# Nanobody mutations against an SMI1 / KNR4 family protein

The target is an SMI1 / KNR4 family (SUKH-1) protein from Chishuiella changwenlii.

Target sequence, possibly a single domain: MNILQDLEEEFGFVYPEIYKQLYHHKMLDWGETSLNWIGKTFPKLQENPPFLLYSYDFELINPKDILESIKELKTDAENGEIKLDYKYIPFGKTAGGDLYVFQIDLEINNDIPIVFLPHDEDSAEILAKNLQDFTFRQLLESLTEIDEYSTFYNQDEKQLKANLIAQLKTHESYLKPHWIGILKEIYSKDIFKYSYDLPNGSKEEGEGLLTFNELDSLLEKEIGFNNLNESYQFRP

Starting nanobody, numbered sequentially along the chain: QVQLVESGGGLVQAGGSLRLSCAASGSISRARVLGWYRQAPGKQRELVAAIKRSGKINYADSVKGRFTLSRDNAKNTVYLQMNSLKPEDTAVYYCNVIKQGDYWGQGTQVTVSS

Predicted structure:
Amino acid sequence: MNILQDLEEEFGFVYPEIYKQLYHHKMLDWGETSLNWIGKTFPKLQENPPFLLYSYDFELINPKDILESIKELKTDAENGEIKLDYKYIPFGKTAGGDLYVFQIDLEINNDIPIVFLPHDEDSAEILAKNLQDFTFRQLLESLTEIDEYSTFYNQDEKQLKANLIAQLKTHESYLKPHWIGILKEIYSKDIFKYSYDLPNGSKEEGEGLLTFNELDSLLEKEIGFNNLNESYQFRP
Amino acid sequence: QVQLVESGGGLVQAGGSLRLSCAASGSISRARVLGWYRQAPGKQRELVAAIKRSGKINYADSVKGRFTLSRDNAKNTVYLQMNSLKPEDTAVYYCNVIKQGDYWGQGTQVTVSS
């Protein structure tokens, strides 16, 4: 609460209640990101996974590190690299340096959209109307292609399933009840191969717990809103 | 919402090399597949190479061992290194991104003379 309150006061916004609850329940702490995080810190997190530990290309920005991330965005804006009229508050990142942000200036009816900011592209993408919907999206997208190079830290299928179940348990208070049922059903399947179309009728293979077609149907049905997946230019 | 711009095409002698670039405006970080296709005059568009979100790369048999697809994540750019070019490689080369829909560049001409 103190770190979040300091950020709210300094930058003139209010975090969504679900994010404050994550903070109070110690879900916003992946520990020290030292050189040996995999060997020293990650094993301690596996039993009670913090926010989105087991998800595709997502790394939490611990609250103590958010101020530095905001300052980097402000410097980019001052240098004319990002448009000044957007109000972004980071909460996550990719391995490549892209950001997951709250877009404060787009708040509607207490929903603060989640937006993806590529580090080297001109267009941002709206991923969800709020953090709750984003959480469900991120959990589903992580299941469409699972292999030995997965973001699940190269675990075998038995350990992967145990990790997903543990993560669902720590996340269930932040999900709609029927979403919990959907995830449990998906997690009960064996990892399977599927095919999907490439342009001109070619086929490609995926291997996971969810197909791309199933993902697209679920996202439309469960988190669809007018701006879902829309892009807009955030760099001059 | 994704715009793709190919560059690096041109005229080259058989046995030569070219490197194609595909620069994206719009987010491709979350793409399911990034690929190169080509279309020779009077022929259907065919897959050349594709990289999946997992990092796995599939090549057409006709180019395997001669062409190399790579991705520069920092620049959000996909490359196609084309070595040992043959007249049969003459085509317009297109960059393609698959997300919830598919997106195409305008293409770049590669002409390989004998």

The structures and binding effects described here are plausible, but all are computed predictions and none has been measured.

## Around the target's Tyr196 and Pro199

The starting nanobody is our template, and the first mutation is isoleucine 98 to leucine, in CDR3. Ile98 rests against the target's Leu198 and Pro199. If this mutant is tested, it is predicted to come out ahead of the template. Leu98 keeps Pro199 and trades Leu198 for Tyr196. The binder's Asn96 and Asp102 also settle against Pro199, and its Ser27 gains a hydrogen bond to target Glu121. Leucine branches farther from the backbone than isoleucine, which may suit this nonpolar patch. The mutant becomes the template.

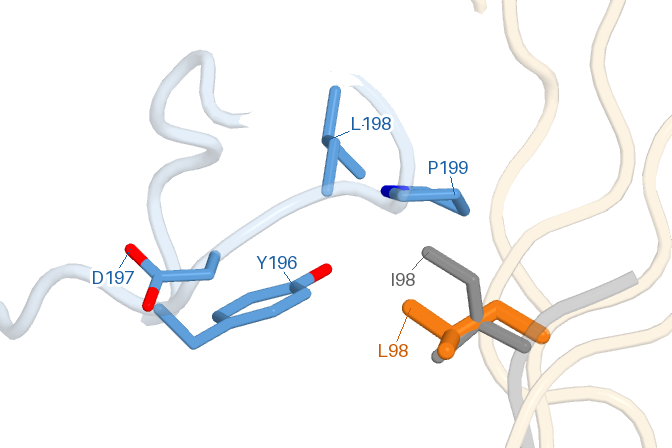
Isoleucine 98 to leucine near target Tyr196, Leu198 and Pro199, with the old side chain gray, the new one orange and target residues blue. Throughout, dashed lines are the polar contacts of just the one model drawn; the discussion ignores those that don't recur across predictions.

The next mutant pairs valine 33 to phenylalanine, in CDR1, with arginine 53 to tyrosine, in CDR2. Val33 touches the target's Tyr196 and Leu198, and Arg53 its Tyr56. Predicted affinity probably sinks below the template's. Phe33 keeps Leu198 but exchanges Tyr196 for Glu204, while Tyr53 meets Tyr56 and Phe212. The binder's Leu98 loses Pro199. The larger ring at 33 may disturb the patch, or an acidic surface may miss the arginine. We cannot separate the two effects, and keep neither mutation.

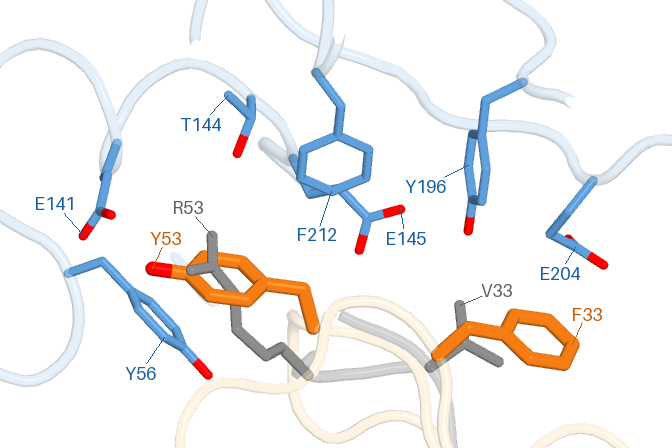
Valine 33 to phenylalanine and arginine 53 to tyrosine, with target Tyr56, Tyr196, Glu204 and Phe212.

Now combine isoleucine 28 to histidine, in CDR1, with leucine 98 to valine. Ile28 makes a backbone hydrogen bond to target Glu121, and Leu98 contacts Tyr196 and Pro199. The affinity prediction is a steep decline from the template. His28 preserves the backbone bond, but Val98 reaches only Pro199, and the binder shifts on the target. Valine may be too short, although the histidine could also be responsible. The template stands.

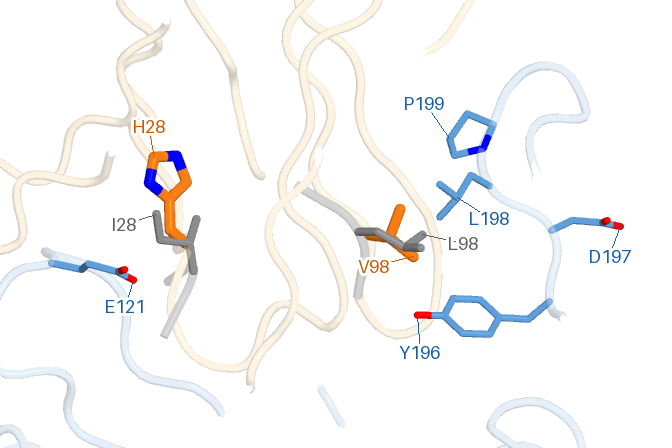
Isoleucine 28 to histidine and leucine 98 to valine, with target Glu121, Tyr196 and Pro199.

## CDR1 and CDR3 among acidic residues

Take serine 29 to arginine, in CDR1. Ser29 lies against target Phe116 and hydrogen-bonds to Glu121 through both backbone and side chain. What this mutation is expected to do to binding is essentially nothing. Arg29 retains Phe116 and the backbone bond, and forms salt bridges with target Asp98 and Asp120. These may merely repay the lost side-chain bond and the cost of pulling charged groups out of water. We keep the template.

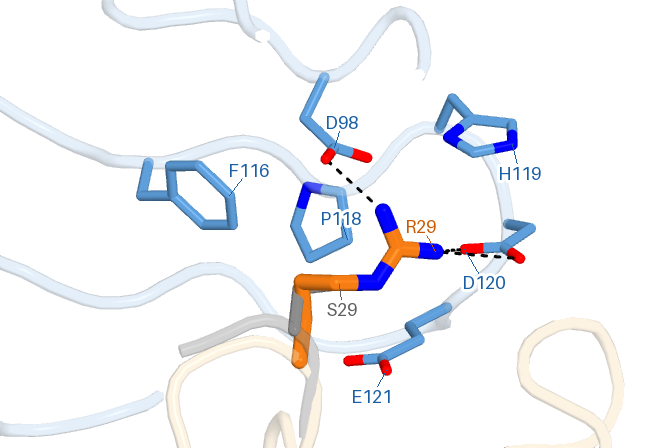
Serine 29 to arginine, with target Asp98, Phe116, Asp120 and Glu121.

Farther along CDR1 comes arginine 32 to tyrosine. Arg32 leans on the target's Phe212 and forms a salt bridge with its Asp216. In this mutant, modelled recognition of the target is far poorer, and no reliable binding arrangement emerges. Arginine can lie against an aromatic ring while pairing with an acid. Tyrosine cannot supply the charge, which is a likely reason for the drop. Arg32 stays.

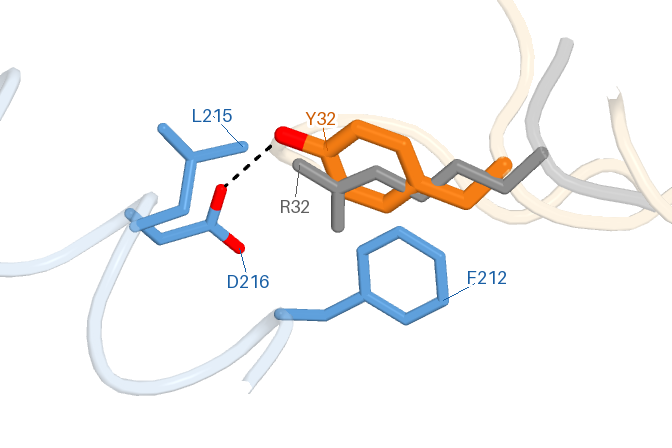
Arginine 32 to tyrosine, with target Phe212, Leu215 and Asp216.

The next pair is glycine 26 to leucine, in CDR1, and aspartate 102 to glutamine, in CDR3. Gly26 only grazes target Glu121 and Ser123, while Asp102 touches Pro199. If tested, this mutant is expected to finish behind the template. Leu26 merely brushes Ser123, and Gln102 still meets Pro199. The binder's Ser27 and Ser29 lose their packing on Ser123 and Phe116, and its Arg45 loses a backbone bond to Asn200. Replacing a flexible glycine may strain CDR1, but either mutation could be at fault. Both are dropped.

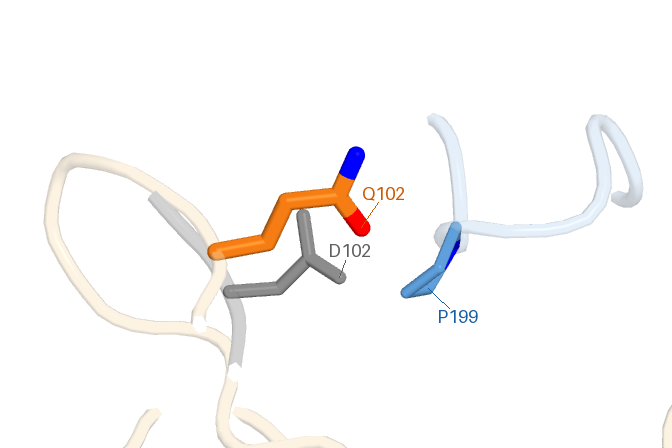
Aspartate 102 to glutamine, with target Pro199.

## Opposite the target's Glu125

Lysine 99 to aspartate reverses a charge in CDR3, where Lys99 forms a salt bridge with target Glu125. Computed affinity probably stays level with the template's, even though Asp99 puts one negative charge near another. The salt bridge seems to contribute little, perhaps because water screens it. The template is unchanged.

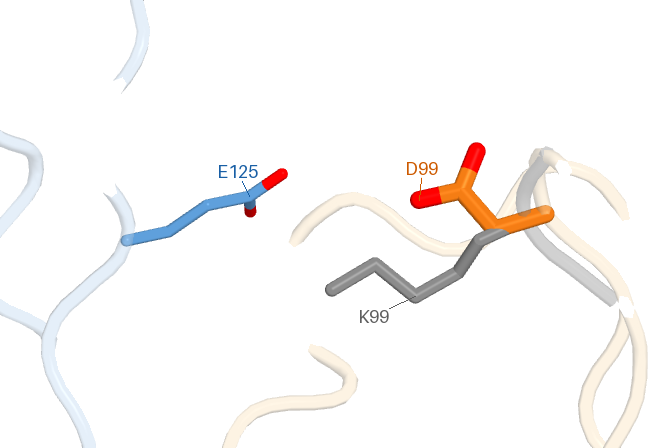
Lysine 99 to aspartate, with target Glu125.

Lysine 99 to histidine replaces the same bridge partner of target Glu125 with a ring. The affinity forecast is a decline from the template. His99 hydrogen-bonds to Glu125, but the binder's Ser29 loses its Phe116 contact and a hydrogen bond to Glu121. Since aspartate is tolerated, the missing positive charge is an unlikely cause, and disturbance of CDR1 fits better. Lys99 remains.

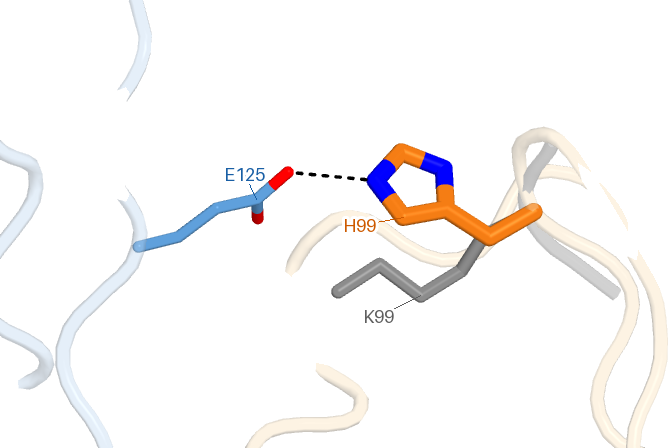
Lysine 99 to histidine, with target Glu125.

## Along CDR1

Consider arginine 30 to glutamine together with arginine 32 to glycine. Arg30 contacts the target's Phe116 and Leu127 and pairs with Glu141, while sitting near the like-charged Arg137. Arg32 holds Phe212 and Asp216. The predicted effect on binding, relative to the template, is to reduce it sharply. The complex has no dependable model. Losing Arg32 could suffice, as the Tyr32 mutant suggests, so we learn little about position 30 and keep both arginines.

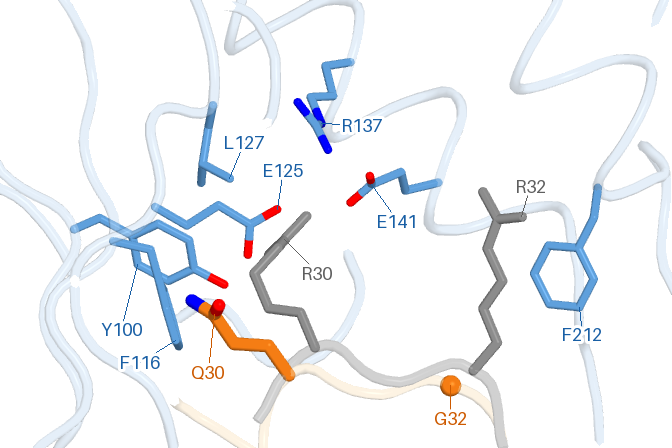
Arginine 30 to glutamine and arginine 32 to glycine, laid onto the template's pose, with target Phe116, Leu127, Glu141 and Phe212.

Glycine 26 to asparagine returns to the residue that skims target Glu121 and Ser123. Predicted recognition of the target is intact, about equal to the template's. Asn26 rests on Ser123 and hydrogen-bonds to Ser231. However, the binder's Ser29 loses its bonds to Glu121, and its Ser27 swaps Ser123 for Pro118. Gains and losses appear to cancel, and glycine is evidently not essential here. The mutation is not carried forward.

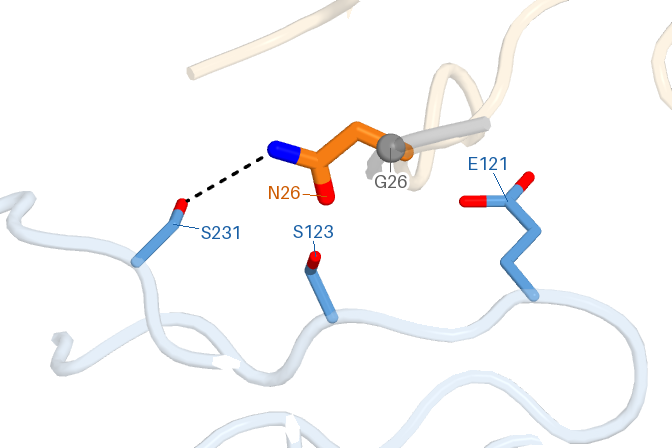
Glycine 26 to asparagine, with target Glu121, Ser123 and Ser231.

Next is arginine 30 to tyrosine, alone. Arg30 lies on target Phe116 and Leu127, attracted by Glu141 but close to Arg137. If this mutant is tested, it should, by prediction, outperform the template. Tyr30 packs against Leu127, Arg137 and Glu141 and hydrogen-bonds to Gln138. The loop adjusts, with the binder's Ser27 moving its hydrogen bond from Glu121 to Glu125. A neutral ring probably suits a site of mixed charge, because it can lie along both charged side chains without repelling either. This mutant becomes the template.

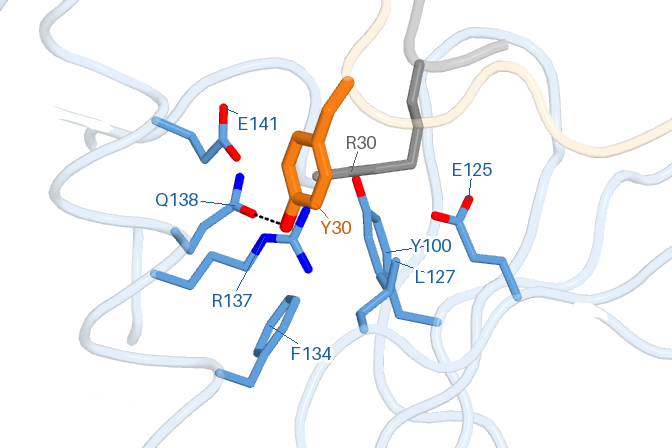
Arginine 30 to tyrosine, with target Leu127, Arg137, Gln138 and Glu141.

Its neighbor now takes the mutation serine 29 to phenylalanine. In this template, Ser29 touches target Phe116 and hydrogen-bonds to Glu125. Modelled affinity probably falls far below the template's, and the binder finds no convincing placement. A rigid ring may not fit here, and phenylalanine cannot replace the hydrogen bond. We discard it.

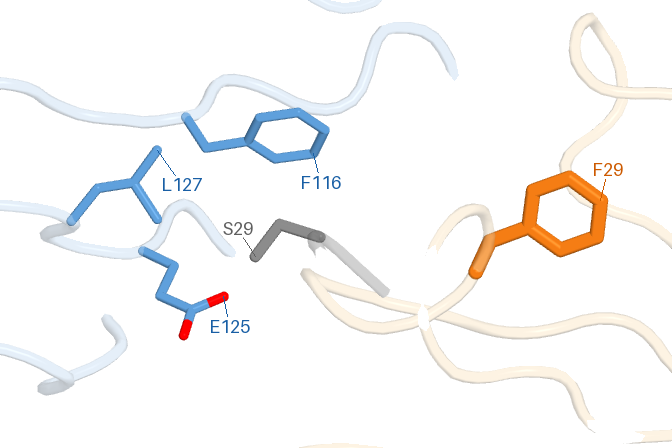
Serine 29 to phenylalanine, laid onto the template's pose, with target Phe116, Glu125 and Leu127.

Serine 29 to tyrosine comes with arginine 32 to asparagine. The original residues contact target Phe116 and Glu125, and target Phe212 and Asp216, respectively. The computed verdict on affinity is a large decline from the template. Again no pose can be trusted. An aromatic at 29 and the loss of Arg32 have each had this effect alone, so either could explain it. Neither mutation is kept.

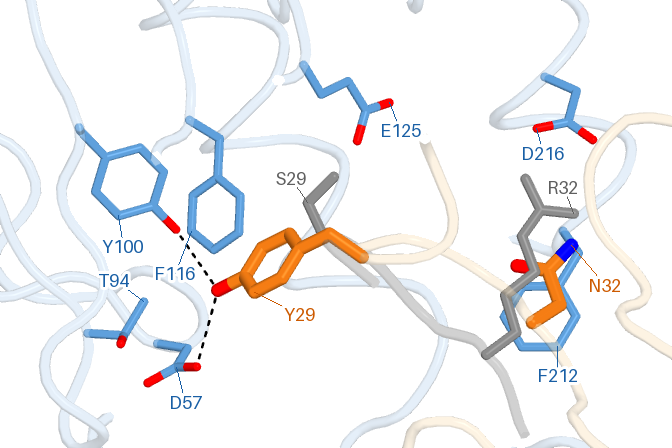
Serine 29 to tyrosine and arginine 32 to asparagine, with target Phe116, Glu125, Phe212 and Asp216.

Serine 29 to arginine returns, this time beside Tyr30 and with aspartate 102 to serine. Ser29 contacts target Phe116 and Glu125, and Asp102 contacts Pro199. What this pair is predicted to do to binding is improve it over the template. Arg29 lies along Phe116 and Leu127, forms a salt bridge with Asp57 and hydrogen-bonds to Tyr100. Ser102 keeps Pro199, while the binder's Gln100 and Ser54 gain hydrogen bonds to Asp216 and Glu145.

Arg29 has different partners from before, perhaps because Tyr30 reshapes its surroundings. Removing Asp102 may also help against an acidic target, so neither mutation gets sole credit. Both enter the template.

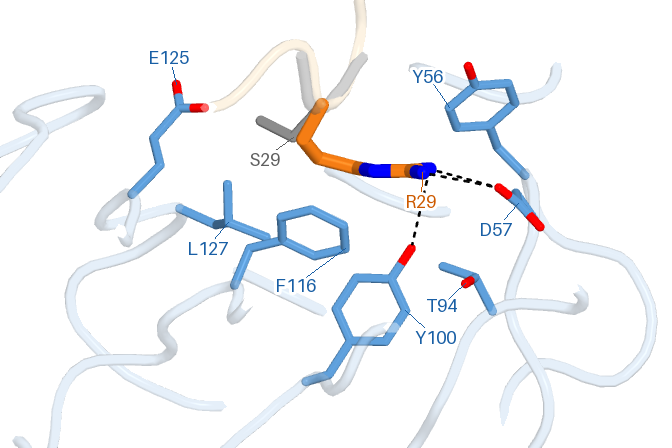
Serine 29 to arginine, with target Asp57, Tyr100, Phe116 and Leu127.

Then comes tyrosine 30 to proline. Tyr30 now contacts the target's Tyr56, Leu127, Arg137, Glu141 and Gln138. In this mutant, expected recognition of the target is much poorer. Pro30 hardly reaches Glu141, and the binder's Arg53 loses its salt bridge and hydrogen bond to that residue. Proline probably leaves the site unfilled and may constrain the loop, a cost that small gains elsewhere do not cover. Tyr30 stays.

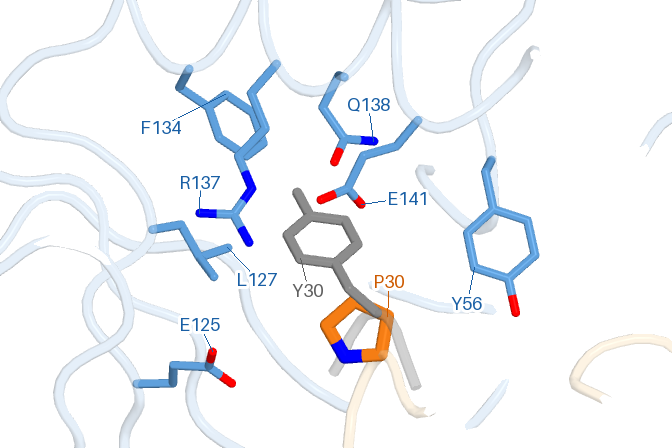
Tyrosine 30 to proline, with target Tyr56, Leu127, Arg137, Gln138 and Glu141.

## CDR3 beside the target's Pro199

Leucine 98 to threonine alters the residue lying against target Tyr196 and Pro199. If tested, this mutant is predicted to trail the template. Thr98 loses Tyr196 and scarcely meets Pro199, and the binder's Gln100 loses its bond to Asp216. Like isoleucine and valine, threonine branches close to the backbone and misses Tyr196, suggesting that leucine's shape and reach matter. We retain Leu98.

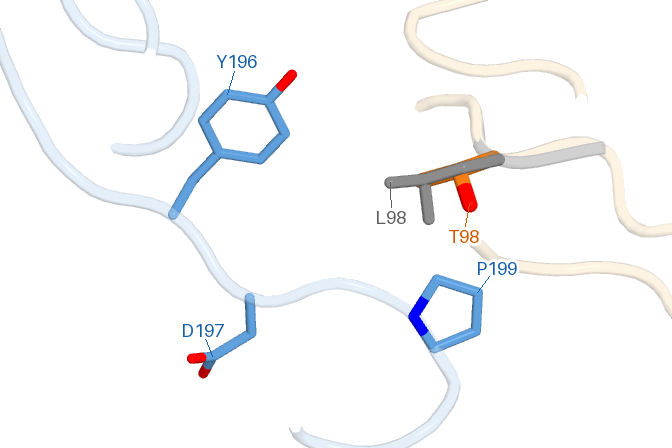
Leucine 98 to threonine, with target Tyr196, Asp197 and Pro199.

Another mutant joins arginine 29 to leucine with asparagine 96 to tryptophan, in CDR3. Arg29 engages target Asp57, Tyr100, Phe116 and Leu127, while Asn96 touches Pro199. Its predicted affinity probably drops well below the template's. Leu29 keeps only Phe116. Trp96 covers Leu198 and Pro199, but the binder's Val33 loses Leu198, and its Arg53 and Ser54 lose hydrogen bonds to Thr144 and Glu145. Lost polar contacts at 29, crowding at 96, or both may be responsible. The template stands.

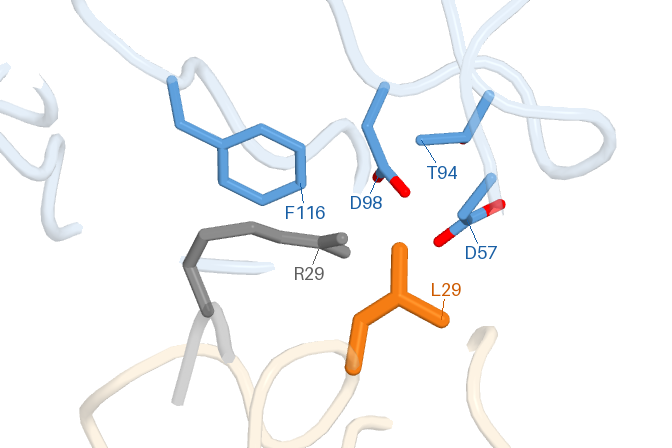
Arginine 29 to leucine, with the template laid onto the mutant's pose, near target Asp57, Thr94, Asp98 and Phe116.

## The whole interface

The best design carries serine 29 to arginine, arginine 30 to tyrosine, isoleucine 98 to leucine and aspartate 102 to serine. It is predicted to bind far better than the starting nanobody, with a confidently modelled interface.

Its sequence: QVQLVESGGGLVQAGGSLRLSCAASGSIRYARVLGWYRQAPGKQRELVAAIKRSGKINYADSVKGRFTLSRDNAKNTVYLQMNSLKPEDTAVYYCNVLKQGSYWGQGTQVTVSS

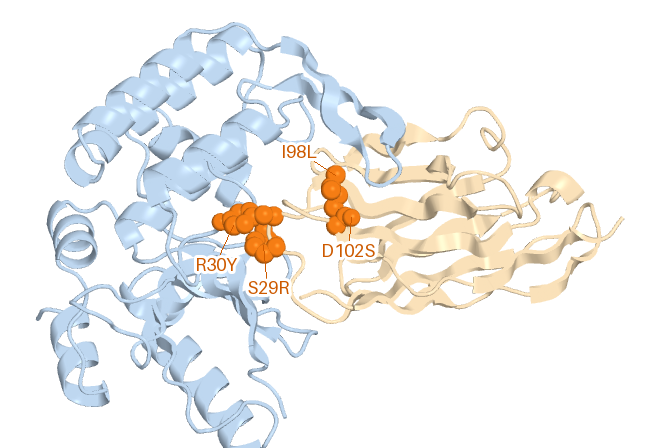
The whole final complex, with the target pale blue, the binder pale orange and side chains that differ from the start as orange spheres.

The predictions favor a binder anchored by CDR1. Position 32 wants arginine for the target's Phe212 and Asp216, since every mutant lacking it loses a reliable pose. Position 30 favors tyrosine, a neutral ring that can hydrogen-bond, among target Leu127, Arg137, Gln138 and Glu141. Position 29 accepts serine or a flexible arginine, which reaches target Asp57 in the design that also has Tyr30 and Ser102.

Against the target's Tyr196 to Pro199 segment, the models favor leucine at binder position 98, with Val33, Asn96 and Ser102 nearby. The binder's Arg53 bonds to target Glu141 and Thr144, although its contribution is never isolated. Positions 26 and 99 tolerate some substitutions, but none tried brings a predicted gain.

The predictions argue against aromatics at 29, proline at 30, short branched residues at 98 and histidine at 99. Large rings at 33, 53 and 96 are also suspect, though each appears only in a double mutant.